Scientist: A lysine in a loop of the target meets both antibody chains. The target is a transporter from Gammaproteobacteria, possibly just one domain: MAQSDVTKEEKYAGIEITVNVNQASAQELADLLSGVGIKKAEAIIEYRKQNGDFKNADDLVNVKGIGSATLEKNRERIEL

The starting binder is an antibody Fv: VH: DVQLQESGPGLVKPSQSLSLTCTVTGYSITSVAFWNWIRQFPGNELEWMGYINAVGYTVYNPSLKSRISITRDTSKNQFFLQLNPVTTEDTATYYCARATNDNGGFDYWGQGTLVTVSA VL: DIKMTQSPSLMSASPGEKVTMTCSASSSIDDVYWYQQKPRSSPKPWIYLTSNLASGVPARFSGSGSGTSYSLTISSMEAEDAATYYCQQDDLIPMTFGAGTKLEIK

Co-folded model of the target and the binder:
Amino acid sequence: MAQSDVTKEEKYAGIEITVNVNQASAQELADLLSGVGIKKAEAIIEYRKQNGDFKNADDLVNVKGIGSATLEKNRERIEL
Amino acid sequence: DVQLQESGPGLVKPSQSLSLTCTVTGYSITSVAFWNWIRQFPGNELEWMGYINAVGYTVYNPSLKSRISITRDTSKNQFFLQLNPVTTEDTATYYCARATNDNGGFDYWGQGTLVTVSA
Amino acid sequence: DIKMTQSPSLMSASPGEKVTMTCSASSSIDDVYWYQQKPRSSPKPWIYLTSNLASGVPARFSGSGSGTSYSLTISSMEAEDAATYYCQQDDLIPMTFGAGTKLEIK
């Protein structure tokens, strides 16, 4: 019985994982969005609490710390 | 090129309201950016006061939260500072400045306007 | 609040000398921003994202650092570099500035 060493990227090959930015917790956002740590995830949560739900993925660039590069890197993972 | 220019009264009495305008040319204030107010005290200390973003969302320095309001008029491409009430400790040079998430920091500043709070 | 501490508060350098000034953050931050200010002028963006020179900044300037410790270096001092330099963080609200390092020419 051989133990298989599978990297995180190999484990998720062919599987598209998404996160709902209007419903997810800060920890879920930090876990699932590349380039978004817990501080930026908390900023996303605070923004939506005060402004209401995001209407499209592009609205995330109005959160301080979420630039266009970070948005493009995650665009296909973002659900509303 | 992007330019920012502060305007408003240079003298305000204690307990009254300070009101300033930032006029922006060369870039729409509704394009993705953060529109900031920053002040510099007579001892040269810089204090970030707050911003309004491209969609009208505001964030304030907690030290000023009870006294500060930042608003905008998108048809004139202007944003505004109101600080009420003021004391002599609010005497400073007031700057407006742009920030973006892609570069960070404040990449364009106005010339600054001195506001003196004095009886 | 993240306190930004700049050292030294005042320094002098002769033309051609290497200059290094430091900026410490009270907790870990991702990047620092530097501004140059001369008398009766607004601050000018100088270095952004720790190490990138703003437009028009001479190549003798460099920035480095990570975590809580950052620096601005001038490889060879010139008279026009005499100014006050401020560091700034935007990692946490409120955004905060250091008290500045005043650099004078000898």

Colleague: That lysine is K64, lying against HC F34 and forming a salt bridge with LC D90. HC and LC mark the binder's heavy and light chains, unprefixed residues are the target's, and numbering runs sequentially along each chain. Every structure and binding effect here is computed, not measured. Each variant is compared with the parent sequence, the best design so far.

Scientist: HC V32, in CDR-H1, rests against V61. How would binding shift with HC V32K?

Colleague: It is predicted to weaken sharply, and no reliable pose emerges. A long, charged lysine is probably a poor substitute in a small hydrophobic contact.

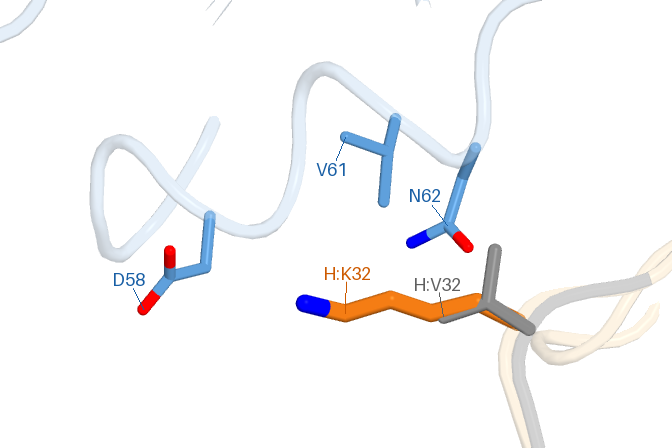
HC V32K near target D58, V61 and N62, with the old side chain gray, the new one orange and target residues blue. Only one of the repeated predictions is pictured each time, with dashes for its possible hydrogen bonds; the text counts only contacts that most of the models share.

Scientist: HC N53 hydrogen-bonds to the backbone of N62, HC N101 to that of V61, V63, G65 and I66, and HC D102 to S68. How would HC N53H, N101T and D102E together change engagement?

Colleague: Modelled engagement becomes far weaker, with no dependable placement. These hydrogen bonds probably need precise geometry, though no single mutation can be blamed.

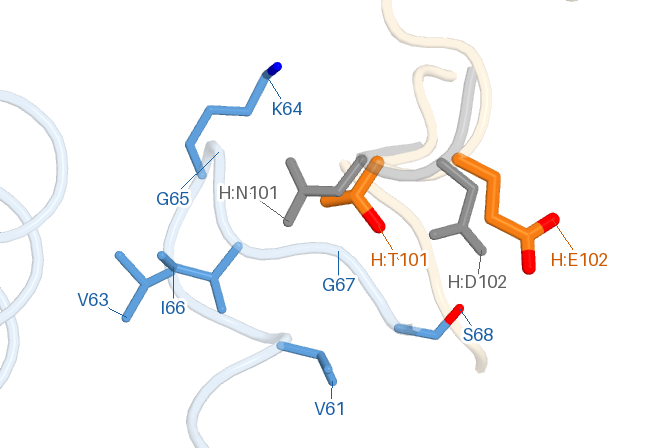
HC N101T and D102E, overlaid on the parent's pose, beside target V61 and V63 through S68.

Scientist: HC F34, in CDR-H1, lies along N62, V63 and K64. What would you expect from HC F34W?

Colleague: Expect much weaker binding, and an uncertain pose. Tryptophan is still aromatic, but may be too large for the space beside this loop.

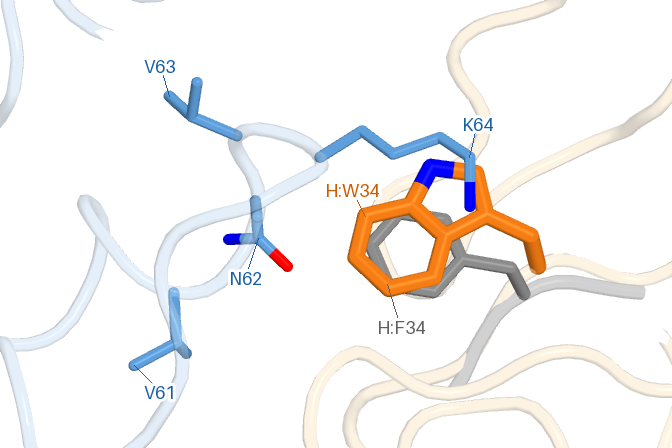
HC F34W with target V61 through K64.

Scientist: Besides its hydrogen bonds, HC N101 in CDR-H3 nestles against K64, G65 and I66. What do you anticipate for HC N101W?

Colleague: A predicted decline, without a trustworthy pose. Asparagine's compact amide both donates and accepts hydrogen bonds, which a bulky indole probably cannot reproduce here.

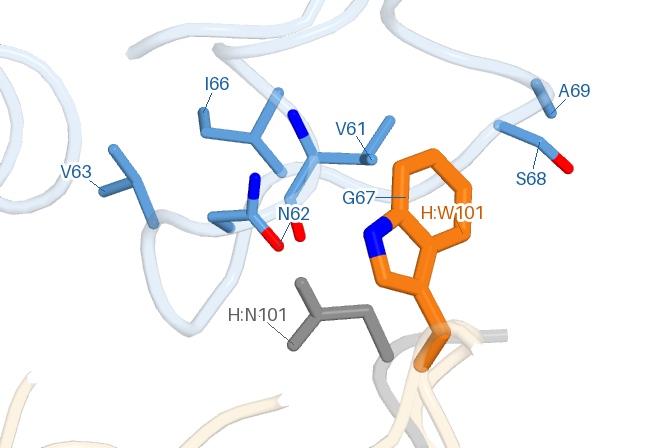
HC N101W, overlaid on the parent's pose, near target V61 through V63 and I66 through A69.

Scientist: HC V55, in CDR-H2, touches N62. Does HC V55Y bring stronger binding?

Colleague: No, predicted binding falls steeply and the complex has no settled arrangement. The ring may crowd N62, which HC F34 and HC N53 also contact.

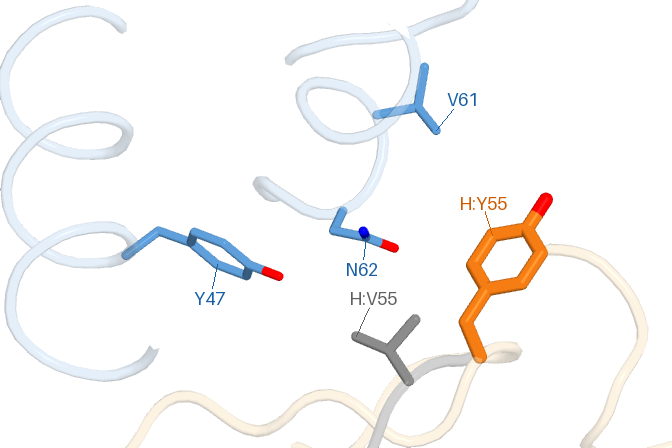
HC V55Y with target Y47, V61 and N62.

Scientist: HC Y51, also in CDR-H2, only grazes K64. Would binding suffer with HC Y51E?

Colleague: Yes, it is predicted to suffer, and the pose is unclear. Glutamate near lysine sounds attractive, but the tyrosine ring may help shape the surface that receives K64.

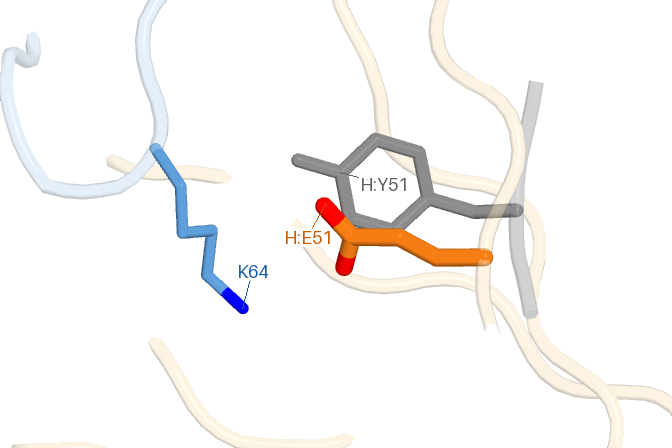
HC Y51E with target K64.

Scientist: LC I93, in CDR-L3, has no consistent target contact. How would binding shift with LC I93T?

Colleague: It would probably strengthen, so this variant becomes the parent sequence. The threonine makes no lasting contact either, leaving the gain unexplained by the interface.

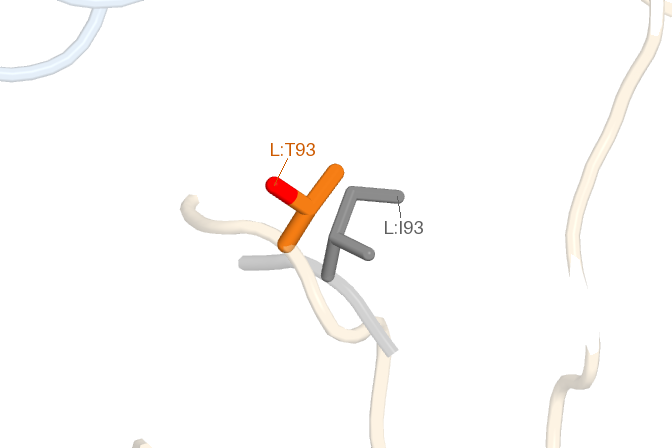
LC I93T, with no target residue close enough to draw.

Scientist: HC V32 contacts V61, HC T58 brushes Q50, and LC L92 brushes K39. How would combining HC V32K, HC T58E and LC L92Y change engagement?

Colleague: Predicted engagement weakens. The lysine stays against V61, the glutamate has no stable partner, and the tyrosine settles against K39, while LC S28 loses its backbone hydrogen bond to K39. HC V32K is a suspect given its earlier showing, but this variant cannot separate the three.

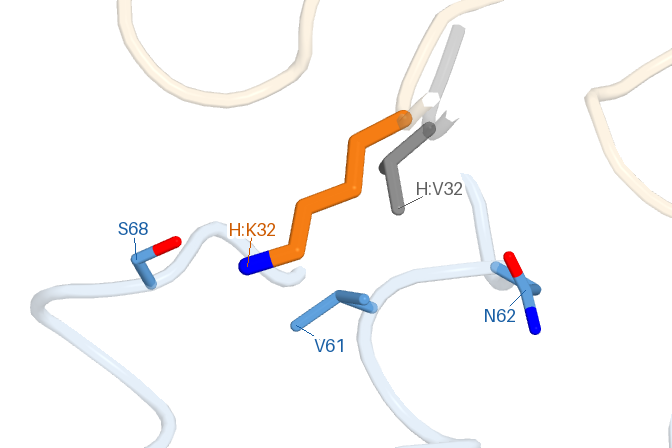
HC V32K with target V61, N62 and S68.

Scientist: What would you expect if HC V32K alone replaced that valine beside V61, now with LC I93T present?

Colleague: Expect weaker binding. The lysine keeps the V61 contact and adds a hydrogen bond to S68, which apparently does not repay the loss of a compact hydrophobic side chain.

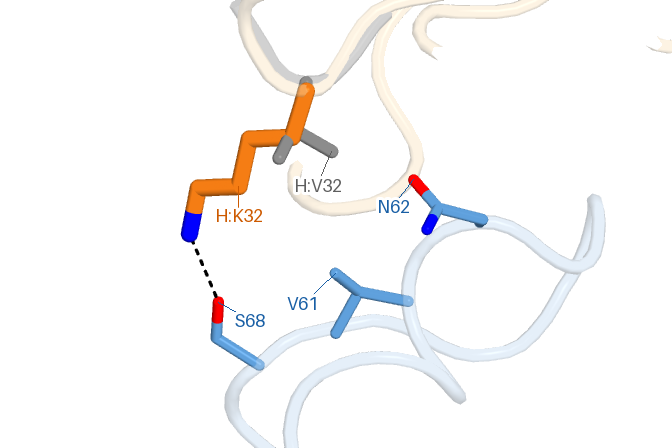
HC V32K on the LC I93T parent, with target V61, N62 and S68.

Scientist: HC V32 meets V61, HC N53 bonds to the N62 backbone, and LC D91 forms a salt bridge with K39. What do you anticipate from HC V32Q, HC N53F and LC D91E together?

Colleague: A large predicted decline, with no credible pose. Phenylalanine cannot make asparagine's hydrogen bond, and the other two side chains grow longer. Any of them could be responsible.

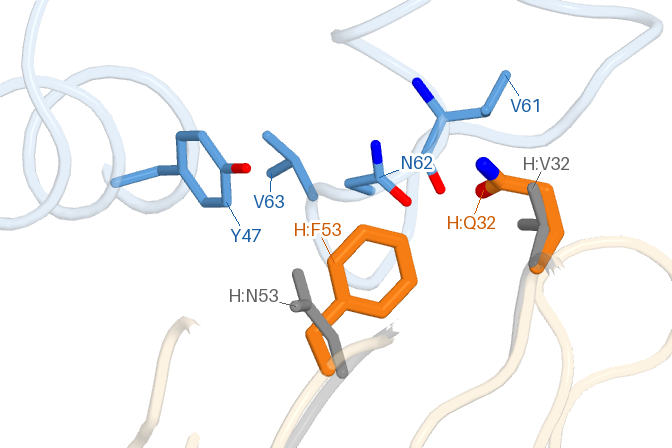
HC V32Q and N53F, overlaid on the parent's pose, near target Y47 and V61 through V63.

Scientist: HC Y57, in CDR-H2, leans on a helix at Y47, Q50 and N51. Does HC Y57W bind more strongly?

Colleague: No, binding weakens in the model. Tryptophan keeps Y47 and N51 but trades Q50 for G52, suggesting that the larger ring fits the helix less well.

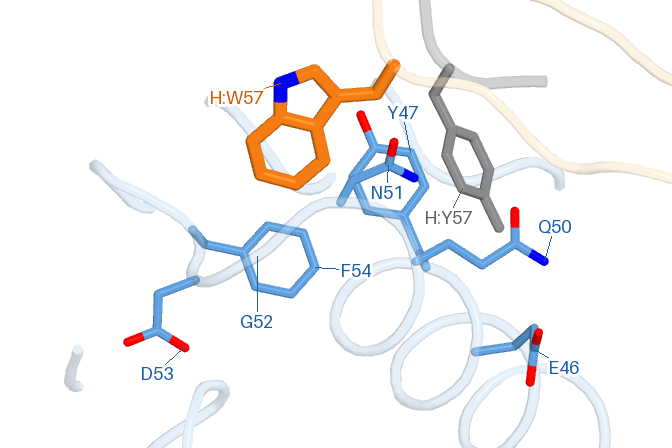
HC Y57W with target E46, Y47 and Q50 through F54.

Scientist: Back to HC F34, against N62, V63 and K64. Would binding suffer with HC F34I?

Colleague: Yes, heavily, by prediction, and no convincing pose remains. With both tryptophan and isoleucine faring badly, the loop seems to favor phenylalanine's size and flat shape over hydrophobicity alone.

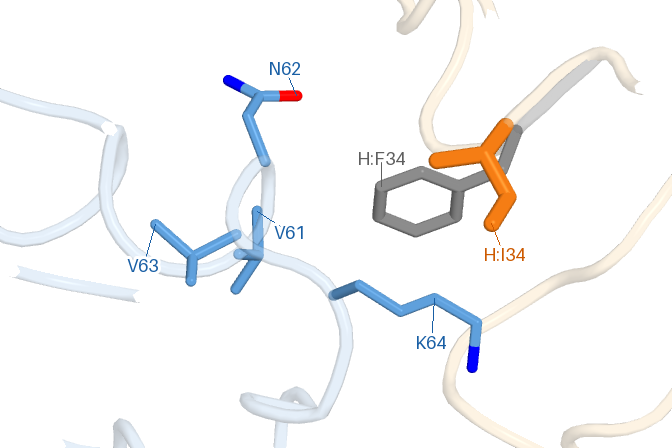
HC F34I, overlaid on the parent's pose, beside target V61 through K64.

Scientist: LC P94, in CDR-L3, makes no regular contact with the target. How would binding shift with LC P94T?

Colleague: It is predicted to strengthen greatly, and the mutation joins LC I93T in the parent sequence. The threonine itself has no steady contact, but LC L92 now reaches K40 and K64, while the LC S28 hydrogen bond and LC D91 salt bridge to K39 disappear. Removing proline's constraint may let the loop reseat itself.

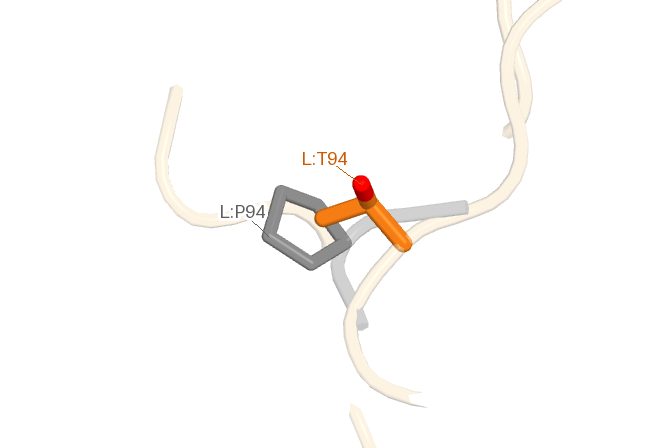
LC P94T, with no target residue near enough to show.

Scientist: HC T58 skims Q50, LC D31 has no persistent contact, and LC L92 now lies against K39, K40 and K64. How would HC T58E, LC D31Y and LC L92Y change engagement?

Colleague: Computed engagement strengthens, and all three enter the parent sequence. LC Y92 keeps those lysines and adds G65, and LC S28 regains its bond to K39. Neither HC E58 nor LC Y31 holds a contact. An aromatic face plausibly suits the lysines' hydrocarbon stems, but the credit belongs to the set. Two of these mutations appeared in a weaker variant, with HC V32K and a different parent, so context seems to matter.

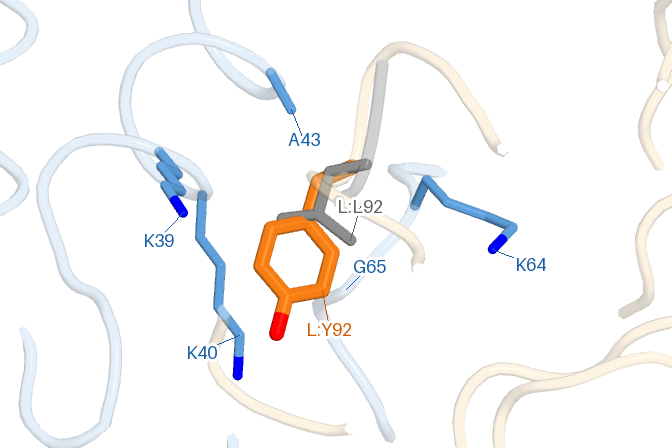
LC L92Y with target K39, K40, A43, K64 and G65.

Scientist: HC N101 retains its backbone hydrogen bonds and sits against K64 through G67. What would you expect from HC N101L?

Colleague: Expect far weaker binding, with no reliable pose. Leucine is close to asparagine in size but has no polar group, so the hydrogen bonds are the likely loss.

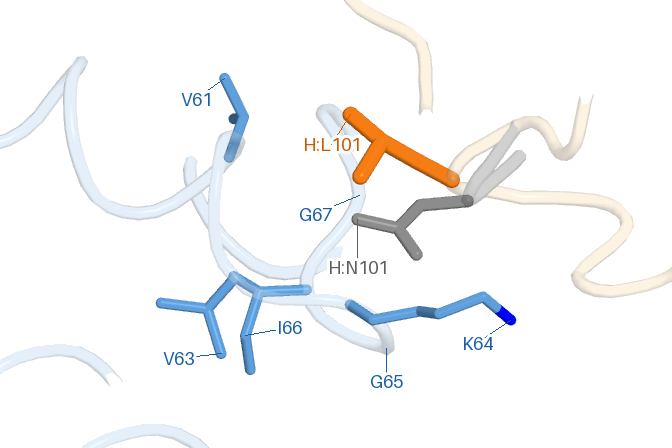
HC N101L with target V61 and V63 through G67.

Scientist: Which design comes out best overall?

Colleague: The one carrying HC T58E and LC D31Y, L92Y, I93T and P94T. It is predicted to bind far better than the start, with a confidently modelled interface: VH: DVQLQESGPGLVKPSQSLSLTCTVTGYSITSVAFWNWIRQFPGNELEWMGYINAVGYEVYNPSLKSRISITRDTSKNQFFLQLNPVTTEDTATYYCARATNDNGGFDYWGQGTLVTVSA VL: DIKMTQSPSLMSASPGEKVTMTCSASSSIDYVYWYQQKPRSSPKPWIYLTSNLASGVPARFSGSGSGTSYSLTISSMEAEDAATYYCQQDDYTTMTFGAGTKLEIK

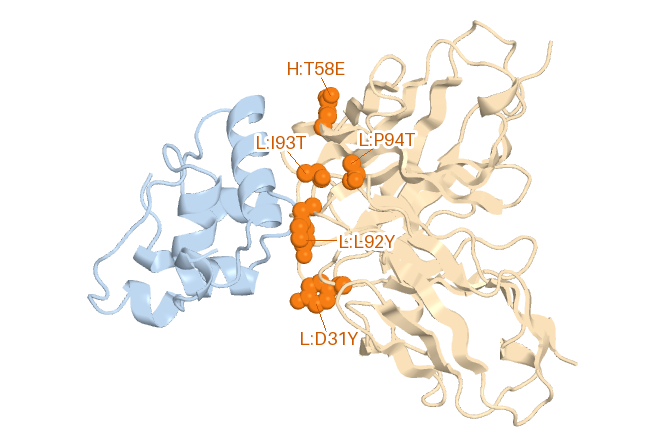
The whole final complex, with the target pale blue, the binder pale orange and side chains that differ from the start as orange spheres.

Scientist: So what does this target want from a binder?

Colleague: The predictions favor a close fit around the stretch from V61 to G67. Asparagines at HC 53 and HC 101 hydrogen-bond to its backbone, phenylalanine at HC 34 lies along it, and compact valines at HC 32 and HC 55 meet V61 and N62. K64 pairs with LC D90 and is flanked by HC Y51, LC Y92 and LC M95. Tyrosine at HC 57 covers the neighboring helix, while LC Y92 and LC S28 hold K39.

The models also favor threonines at LC 93 and 94, which seem to act indirectly, and the LC D91 salt bridge appears dispensable. They disfavor extra bulk at HC 34, 55 and 57, isoleucine at HC 34, lysine at HC 32, glutamate at HC 51, and hydrophobic replacements for the amide at HC 101.